Mutating a nanobody against phosphoribosyl-AMP cyclohydrolase

The target is phosphoribosyl-AMP cyclohydrolase, an enzyme of histidine biosynthesis.

Target sequence: MDKTIDDIDFEKSGGLVPVIVQDANTKEVLTLAYSNRESLELAKKTRKSWFYSRSRNKLWMKGEESGNTQEIKEILVDCDSDAIIYLVEPSGPACHTGERVCFHNELK

Starting binder, a 116-residue nanobody: QLQLVESGGGLVQAGGSMRLSCAASGSISGKYMGWHRQAPGKQRELVAAIIGGATIYDDSVKGRFTISRDNTKNTVYLQMNSLKVEDTAVYYCARGEYTPLNVDYWGQGTQVTVSS

Structure prediction before any mutation:
Amino acid sequence: MDKTIDDIDFEKSGGLVPVIVQDANTKEVLTLAYSNRESLELAKKTRKSWFYSRSRNKLWMKGEESGNTQEIKEILVDCDSDAIIYLVEPSGPACHTGERVCFHNELK
Amino acid sequence: QLQLVESGGGLVQAGGSMRLSCAASGSISGKYMGWHRQAPGKQRELVAAIIGGATIYDDSVKGRFTISRDNTKNTVYLQMNSLKVEDTAVYYCARGEYTPLNVDYWGQGTQVTVSS
């Protein structure tokens, strides 16, 4: 069943939904971030990964400073409409540390 | 108060190239700058934009169009290569604070017509 932005349950989590960013080709999980309605609208409009930062209280686009943007190929919505996947083609490292993915440390 | 003036539009044959310019009367540094277009009977749509140090392109123009800016001249450019008839539209320069959702200044538009 196709979904629209109006179907997304932002209210459940205080105006934000978790967004998994996944490489469209390798299927690796690149990072986890959060979006509000406006950042999701921007993601659709621009086909770039947009998020909302609670710590900075602002919208942001991945790669807006570095140029390492993420081109969205698909936006997937879970069954309960409370989580999202951006399937992306990255143009550089996903992690601010320079690593390809943010999930590169193991819990022991 | 800020004015945006587009130039460089006109008639071009399919497969040709054209460069649009947008001169701003004030600083464009740190702002959203974009090119939007409106074909007859269609909604105005984003074509290309600069947000910070990143560029954004609609899928239909990727690989053919290049947006750039010169902050010292307060000018934004759109280089259009391999033009197609479906690129025919009025092209508008836009400025906003951060995103294309909040454009605060539009240019007058410049017509681009691509003939077969």

The starting site includes the target's helical residues L42, K45 and T46, strand residues W50, M61 and E71, and loop residues R47, K48 and E64. The nanobody meets it mainly with two binding loops, CDR2 and CDR3, helped by its framework. Numbering runs sequentially along each chain and follows no antibody scheme.

All structures and binding effects here are computed, and only experiments could confirm them. Each step mutates the best design so far, initially the starting binder.

1. What happens to affinity with A to F at position 54, where the CDR2 alanine just grazes target M61, G63, E64 and T69? Predicted affinity falls sharply, and the mutation is dropped. No reliable binding pose emerges, but a phenyl ring may be too large to fit so close to the target.

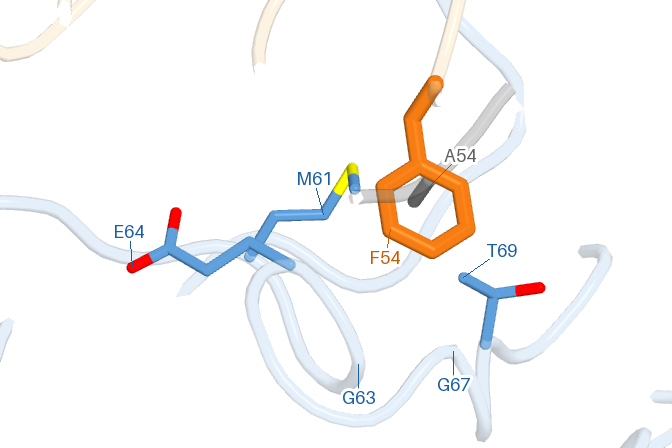
A to F at position 54 near target M61, G63, E64 and T69, with the old side chain gray, the new one orange and target residues blue. Dashes in these pictures mark polar contacts in a single prediction; the discussion ignores those that don't recur across predictions.

2. How is binding affected by T to P at position 99, whose CDR3 threonine rests against target L42 and W50? Negatively, by prediction, so threonine stays. The variant's placement is uncertain. Proline removes a hydroxyl and restricts the backbone, and either change could unsettle the loop.

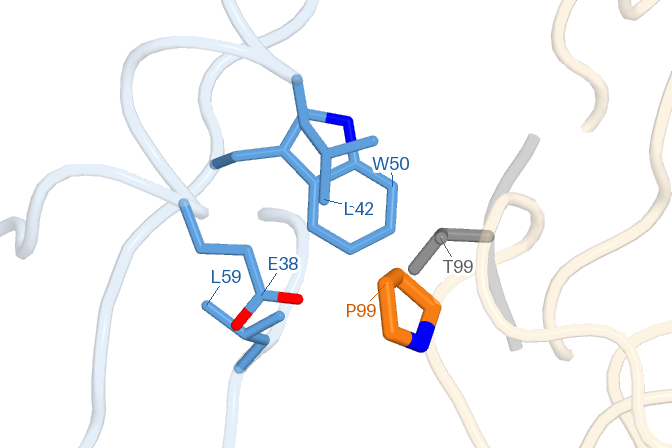
T to P at position 99, with target E38, L42, W50 and L59.

3. Binder G52 in CDR2 brushes target E64, while P100 in CDR3 leans on target L42 and K45. Is combining G to A at position 52 with P to N at position 100 enhancing, neutral or detrimental? Detrimental to predicted affinity, and neither is kept. With two mutations and no dependable pose, the cause stays open.

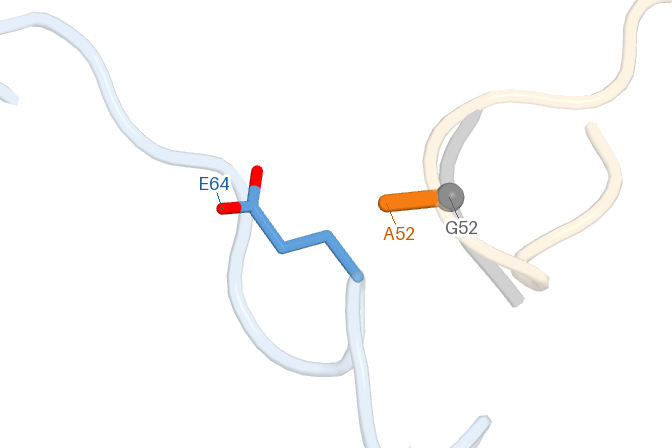
G to A at position 52 beside target E64, overlaid on the earlier design's pose.

4. Does binding survive T to R at position 99, replacing the threonine against target L42 and W50? No, it is predicted to weaken greatly, and arginine is discarded. Its contacts cannot be assigned, though a long, charged side chain probably fits poorly where a short one sits.

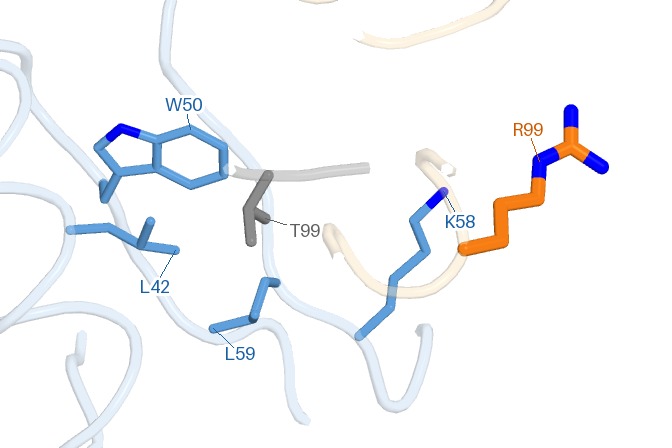
T to R at position 99, overlaid on the earlier pose near target L42, W50, K58 and L59.

5. If only improvements qualify, does P to G at position 100, which removes the ring touching target L42 and K45, make the cut? It doesn't; predicted binding goes down. The pose is unresolved, but glycine plausibly costs both nonpolar contact and loop stiffness.

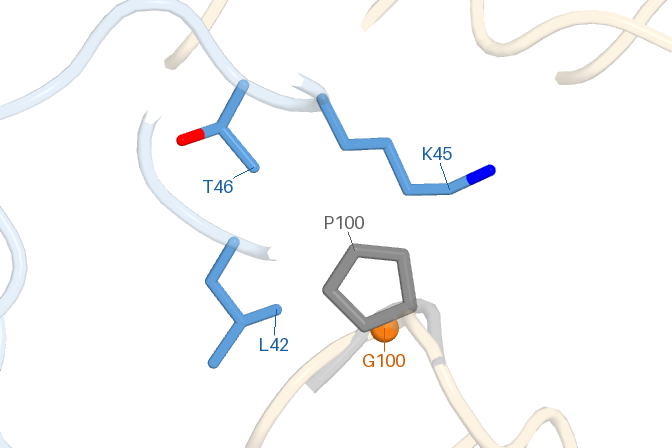
P to G at position 100, overlaid on the earlier pose near target L42, K45 and T46.

6. Binder A54 skims target M61, G63, E64 and T69, and binder T99 meets target L42 and W50. What do A to G at position 54 and T to S at position 99 do to affinity? Computed affinity decreases, and the pair is set aside. Each loses a methyl group, but no trustworthy pose shows which loss matters.

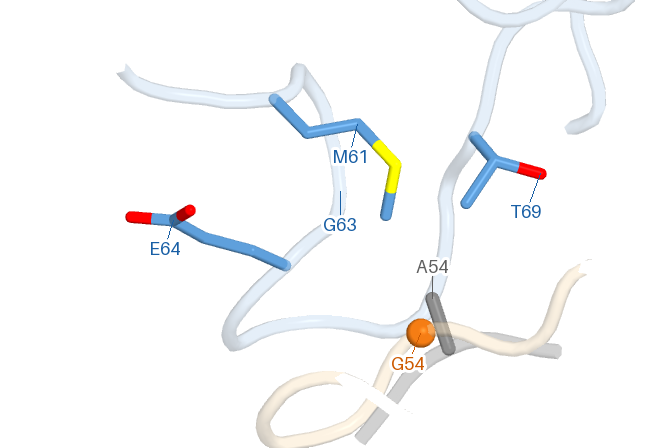
A to G at position 54, with target M61, G63, E64 and T69.

7. Binder A54, T55 and Y98 make only glancing contact, around target E64, K48 and W50 respectively. How is binding affected by A to P at position 54, T to S at position 55 and Y to N at position 98? Hardly at all in the prediction, so the starting design stays. The binder shifts: P54 meets target E64 and T69, its Y32 engages target W50 and E64, and its D58 forms a salt bridge with target K45. These gains may be offset as binder I51 leaves target W50 and M61, and binder G53 loses its backbone hydrogen bond to E64.

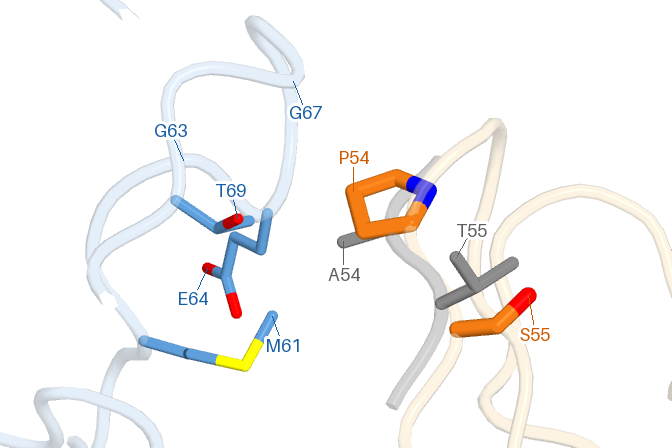
A to P at position 54 and T to S at position 55, with target M61, G63, E64 and T69.

8. Is I to T at position 56, where the CDR2 isoleucine lies against target T46 and K48, enhancing, neutral or detrimental? Detrimental to modelled affinity, so isoleucine remains. No clear pose is found, but a polar hydroxyl may be a poor substitute for hydrocarbon contact here.

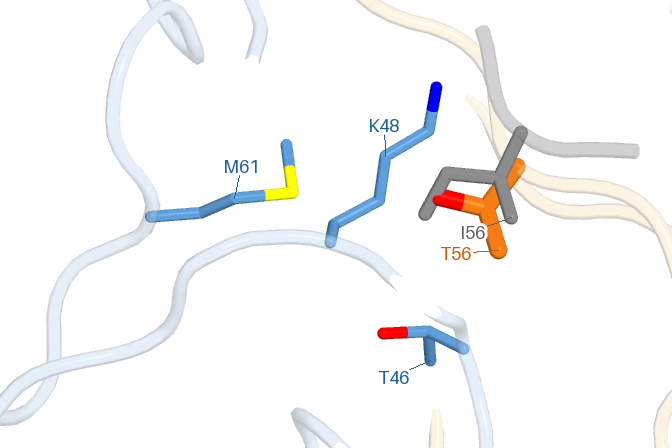
I to T at position 56, with target T46, K48 and M61.

9. Does binding stay intact with T to V at position 99, beside target L42 and W50? No, predicted binding is far weaker, and valine is rejected. The pose is uncertain, but valine has nearly threonine's shape with a methyl in place of the hydroxyl, suggesting that the polar group matters.

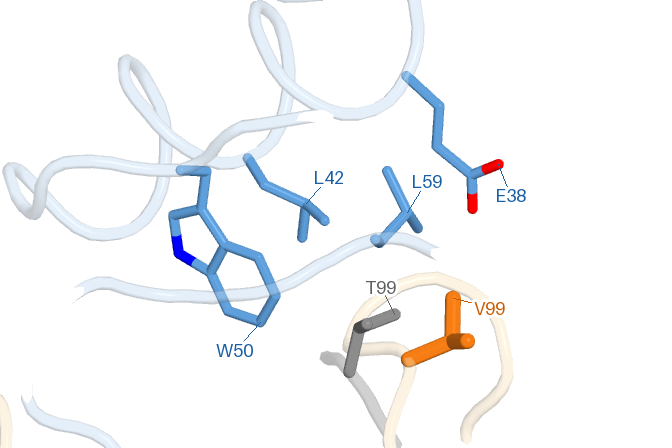
T to V at position 99, overlaid on the earlier pose near target E38, L42, W50 and L59.

10. Binder G53 shares a backbone hydrogen bond with target E64, and binder Y98 grazes target W50. Do G to R at position 53 and Y to R at position 98 qualify as an improvement? They do; predicted binding goes up, and both are carried forward. R53 keeps the backbone bond, lies against target E65 and hydrogen-bonds to its backbone. R98 forms a salt bridge with target E64, despite approaching the target's positive K58. Both arginines plausibly suit this acidic loop, though their effects cannot be separated.

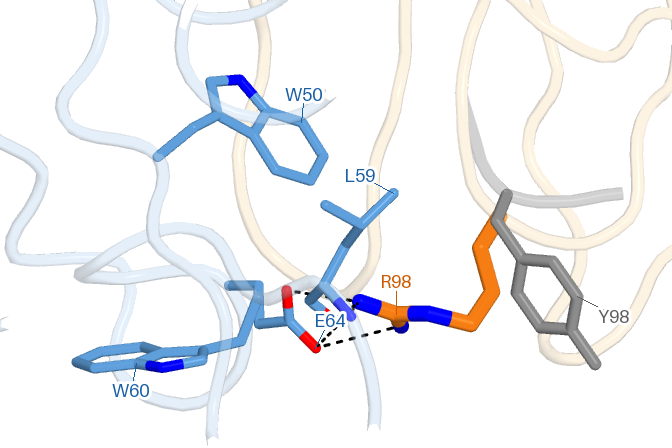
Y to R at position 98, with target W50, L59, W60 and E64.

11. What is the effect of Y to F at position 32, a CDR1 residue with no steady target contact? Predicted affinity increases, making this the best design so far. F32 settles against target W50, and binder A54 against target E64. Losing the hydroxyl may make the ring easier to bury, apparently outweighing the lost bonds from R53 to target E65 and R98 to target E64, and P100's lost contact with target L42.

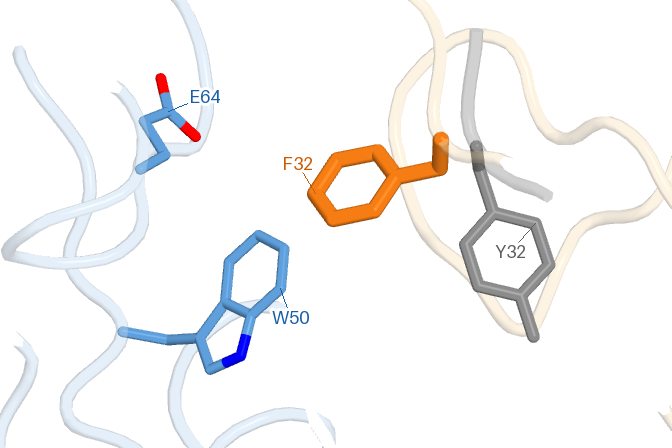
Y to F at position 32, with target W50 and E64.

12. How does binding respond to A to R at position 54, now resting on target E64? Very negatively, by prediction, so alanine stays. No credible pose results. Nearby acidic residues might attract arginine, but its bulk probably cannot be accommodated, as with phenylalanine.

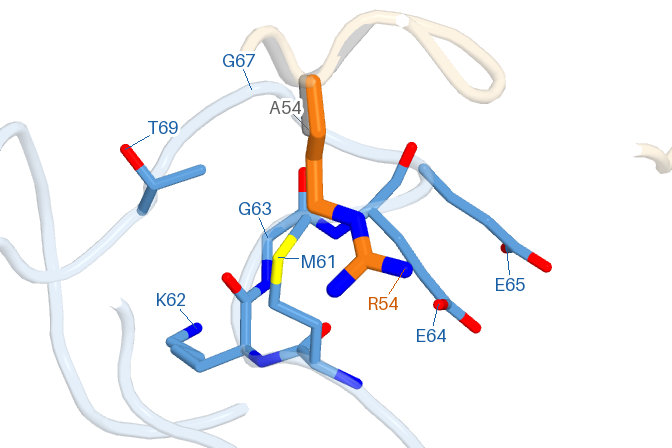
A to R at position 54, overlaid on the earlier pose near target M61, G63, E64 and E65.

13. Is I to A at position 56, where isoleucine now touches target T46, K48 and M61, enhancing, neutral or detrimental? Enhancing for predicted affinity, and it is kept. Alanine holds those contacts and adds target W50. Binder F32 reaches target K58 and L59, and framework E45 pairs with target K45, while A54 leaves target E64 and T99 leaves target L42. A smaller side chain that, unlike threonine, stays nonpolar may let the surfaces sit closer.

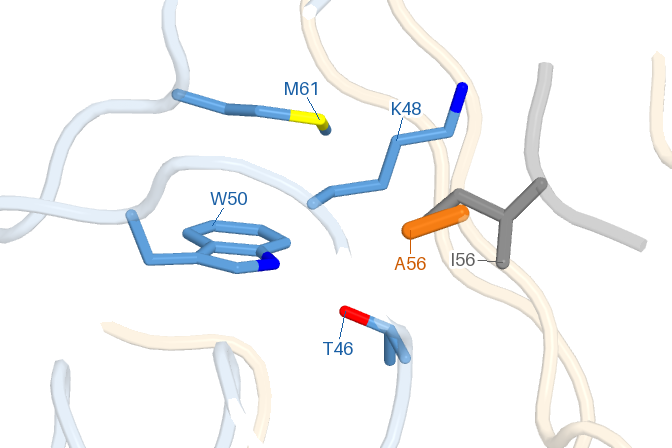
I to A at position 56, with target T46, K48, W50 and M61.

14. Binder Y57 skims target K45 and T46; binder T99 now hydrogen-bonds to target E38 and touches target L59; binder N102 brushes E38. Does binding survive Y to L at position 57, T to S at position 99 and N to R at position 102? Yes, and it is predicted to improve, so all three are kept. L57 remains peripheral, S99 preserves the hydrogen bond, and R102 forms a salt bridge with E38. Framework D59 also gains a backbone hydrogen bond with target K45. The new charge pair is a plausible contributor, but this step does not isolate it.

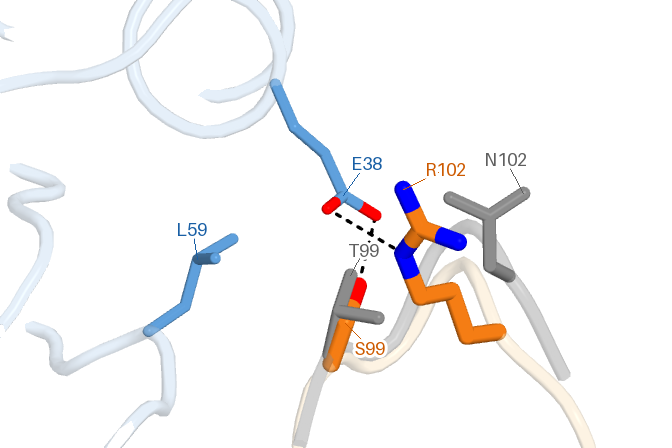
T to S at position 99 and N to R at position 102, with target E38 and L59.

15. Binder R53 lies along target E64, E65 and S66, and binder R102 pairs with target E38. Do R to G at position 53 and R to S at position 102 earn a place? They don't; computed binding goes down. G53 retains only the backbone bond to E64, and S102 offers a hydrogen bond in place of the salt bridge. Either loss could explain the decline.

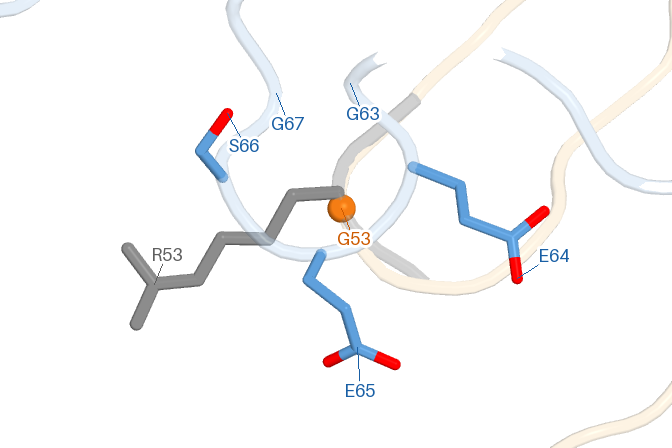
R to G at position 53, with target G63, E64, E65, S66 and G67.

16. What happens to affinity with A to H at position 56, nestled among target T46, K48, W50 and M61? Predicted affinity drops steeply, and alanine is retained. Histidine touches only T46, and binder L46 and D58 lose contacts with target K45, although binder L101 gains one. The ring probably wedges the surfaces apart.

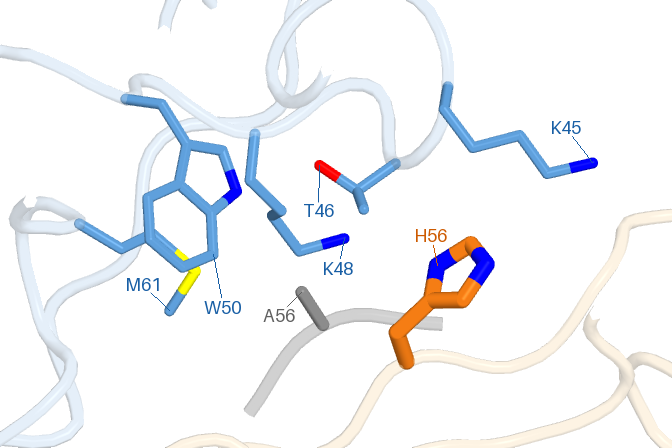
A to H at position 56, with target K45, T46, K48, W50 and M61.

17. How is binding affected by S to N at position 99, where serine hydrogen-bonds to target E38 and touches target L59? It isn't, really, according to the prediction, so serine stays. Asparagine makes both contacts, consistent with a preference for a compact hydrogen-bonding side chain.

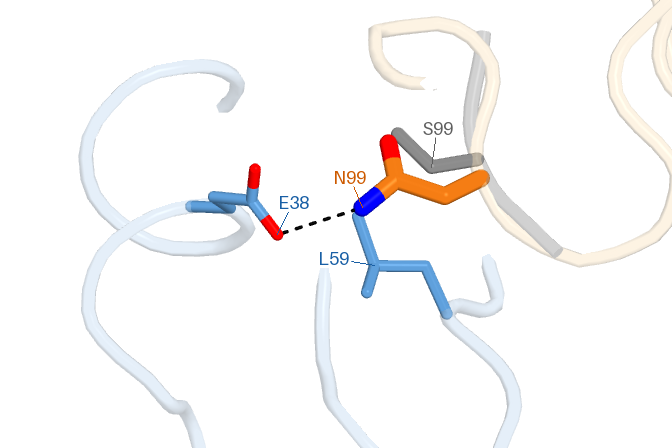
S to N at position 99, with target E38 and L59.

18. Binder A54 sits against target M61, G63 and E64, and binder D58 forms a salt bridge with target K45. Is A to H at position 54 with D to K at position 58 enhancing, neutral or detrimental? Strongly detrimental to predicted affinity, and both are dropped. Without a reliable pose, crowding at position 54 and repulsion from K45 are both possible causes.

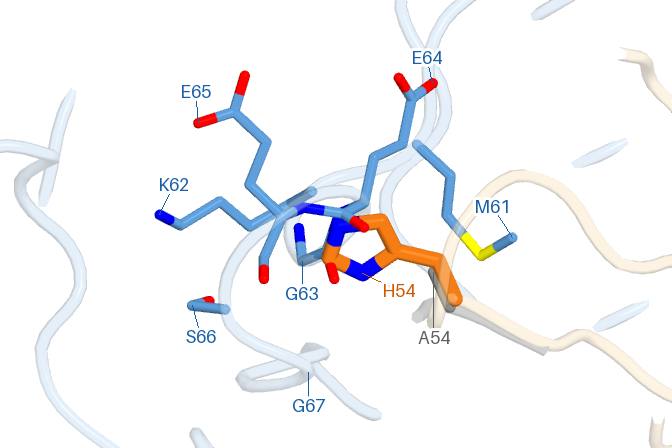
A to H at position 54, overlaid on the earlier pose near target M61, G63 and E64.

19. Binder R53 engages target E64, E65 and S66; P100 touches target L42 and W50; L101 touches target E38 and L42. Does binding survive R to N at position 53, P to E at position 100 and L to G at position 101 intact? No, it is predicted to weaken greatly, and none is kept. The pose is unresolved, and lost contact in either loop could be responsible.

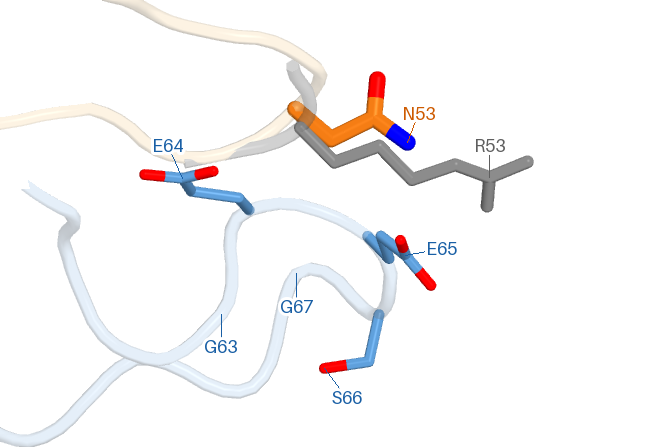
R to N at position 53, overlaid on the earlier pose near target E64, E65 and S66.

The best design overall comes from step 14. It carries F32, R53, A56, L57, R98, S99 and R102, has a confidently modelled interface, and is predicted to bind far better than the starting binder.

Final sequence: QLQLVESGGGLVQAGGSMRLSCAASGSISGKFMGWHRQAPGKQRELVAAIIGRATALDDSVKGRFTISRDNTKNTVYLQMNSLKVEDTAVYYCARGERSPLRVDYWGQGTQVTVSS

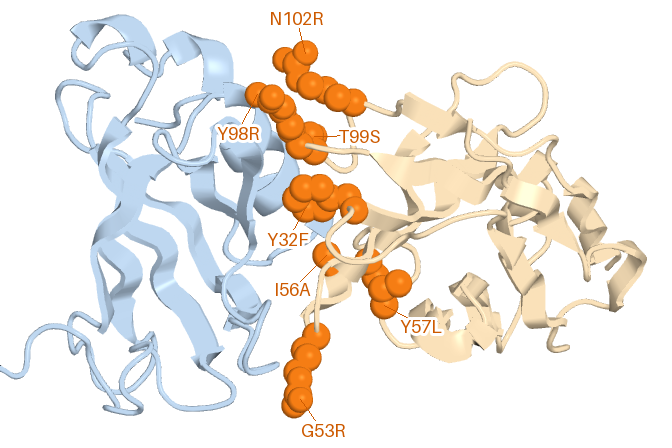
The final complex, with the target pale blue, the binder pale orange and side chains that differ from the start as orange spheres.

What does this target want from a binder? The predictions favor a close-fitting nonpolar center, with binder F32, A56 and P100 around target W50, and P100 and L101 against target L42. Alanine suits both positions 54 and 56, next to target M61.

Around that center, they favor complementary charges: binder R102 with target E38, binder E45 and D58 with target K45, binder D59 with target R47, and binder K62 with target E71. Binder R53 and R98 add packing and make backbone hydrogen bonds with target E64 and L59 respectively. Position 99 does best with a compact polar side chain that can hydrogen-bond to target E38.

The predictions argue against bulk at position 54, threonine or histidine at 56, valine, proline or arginine at 99, and giving up the proline at 100.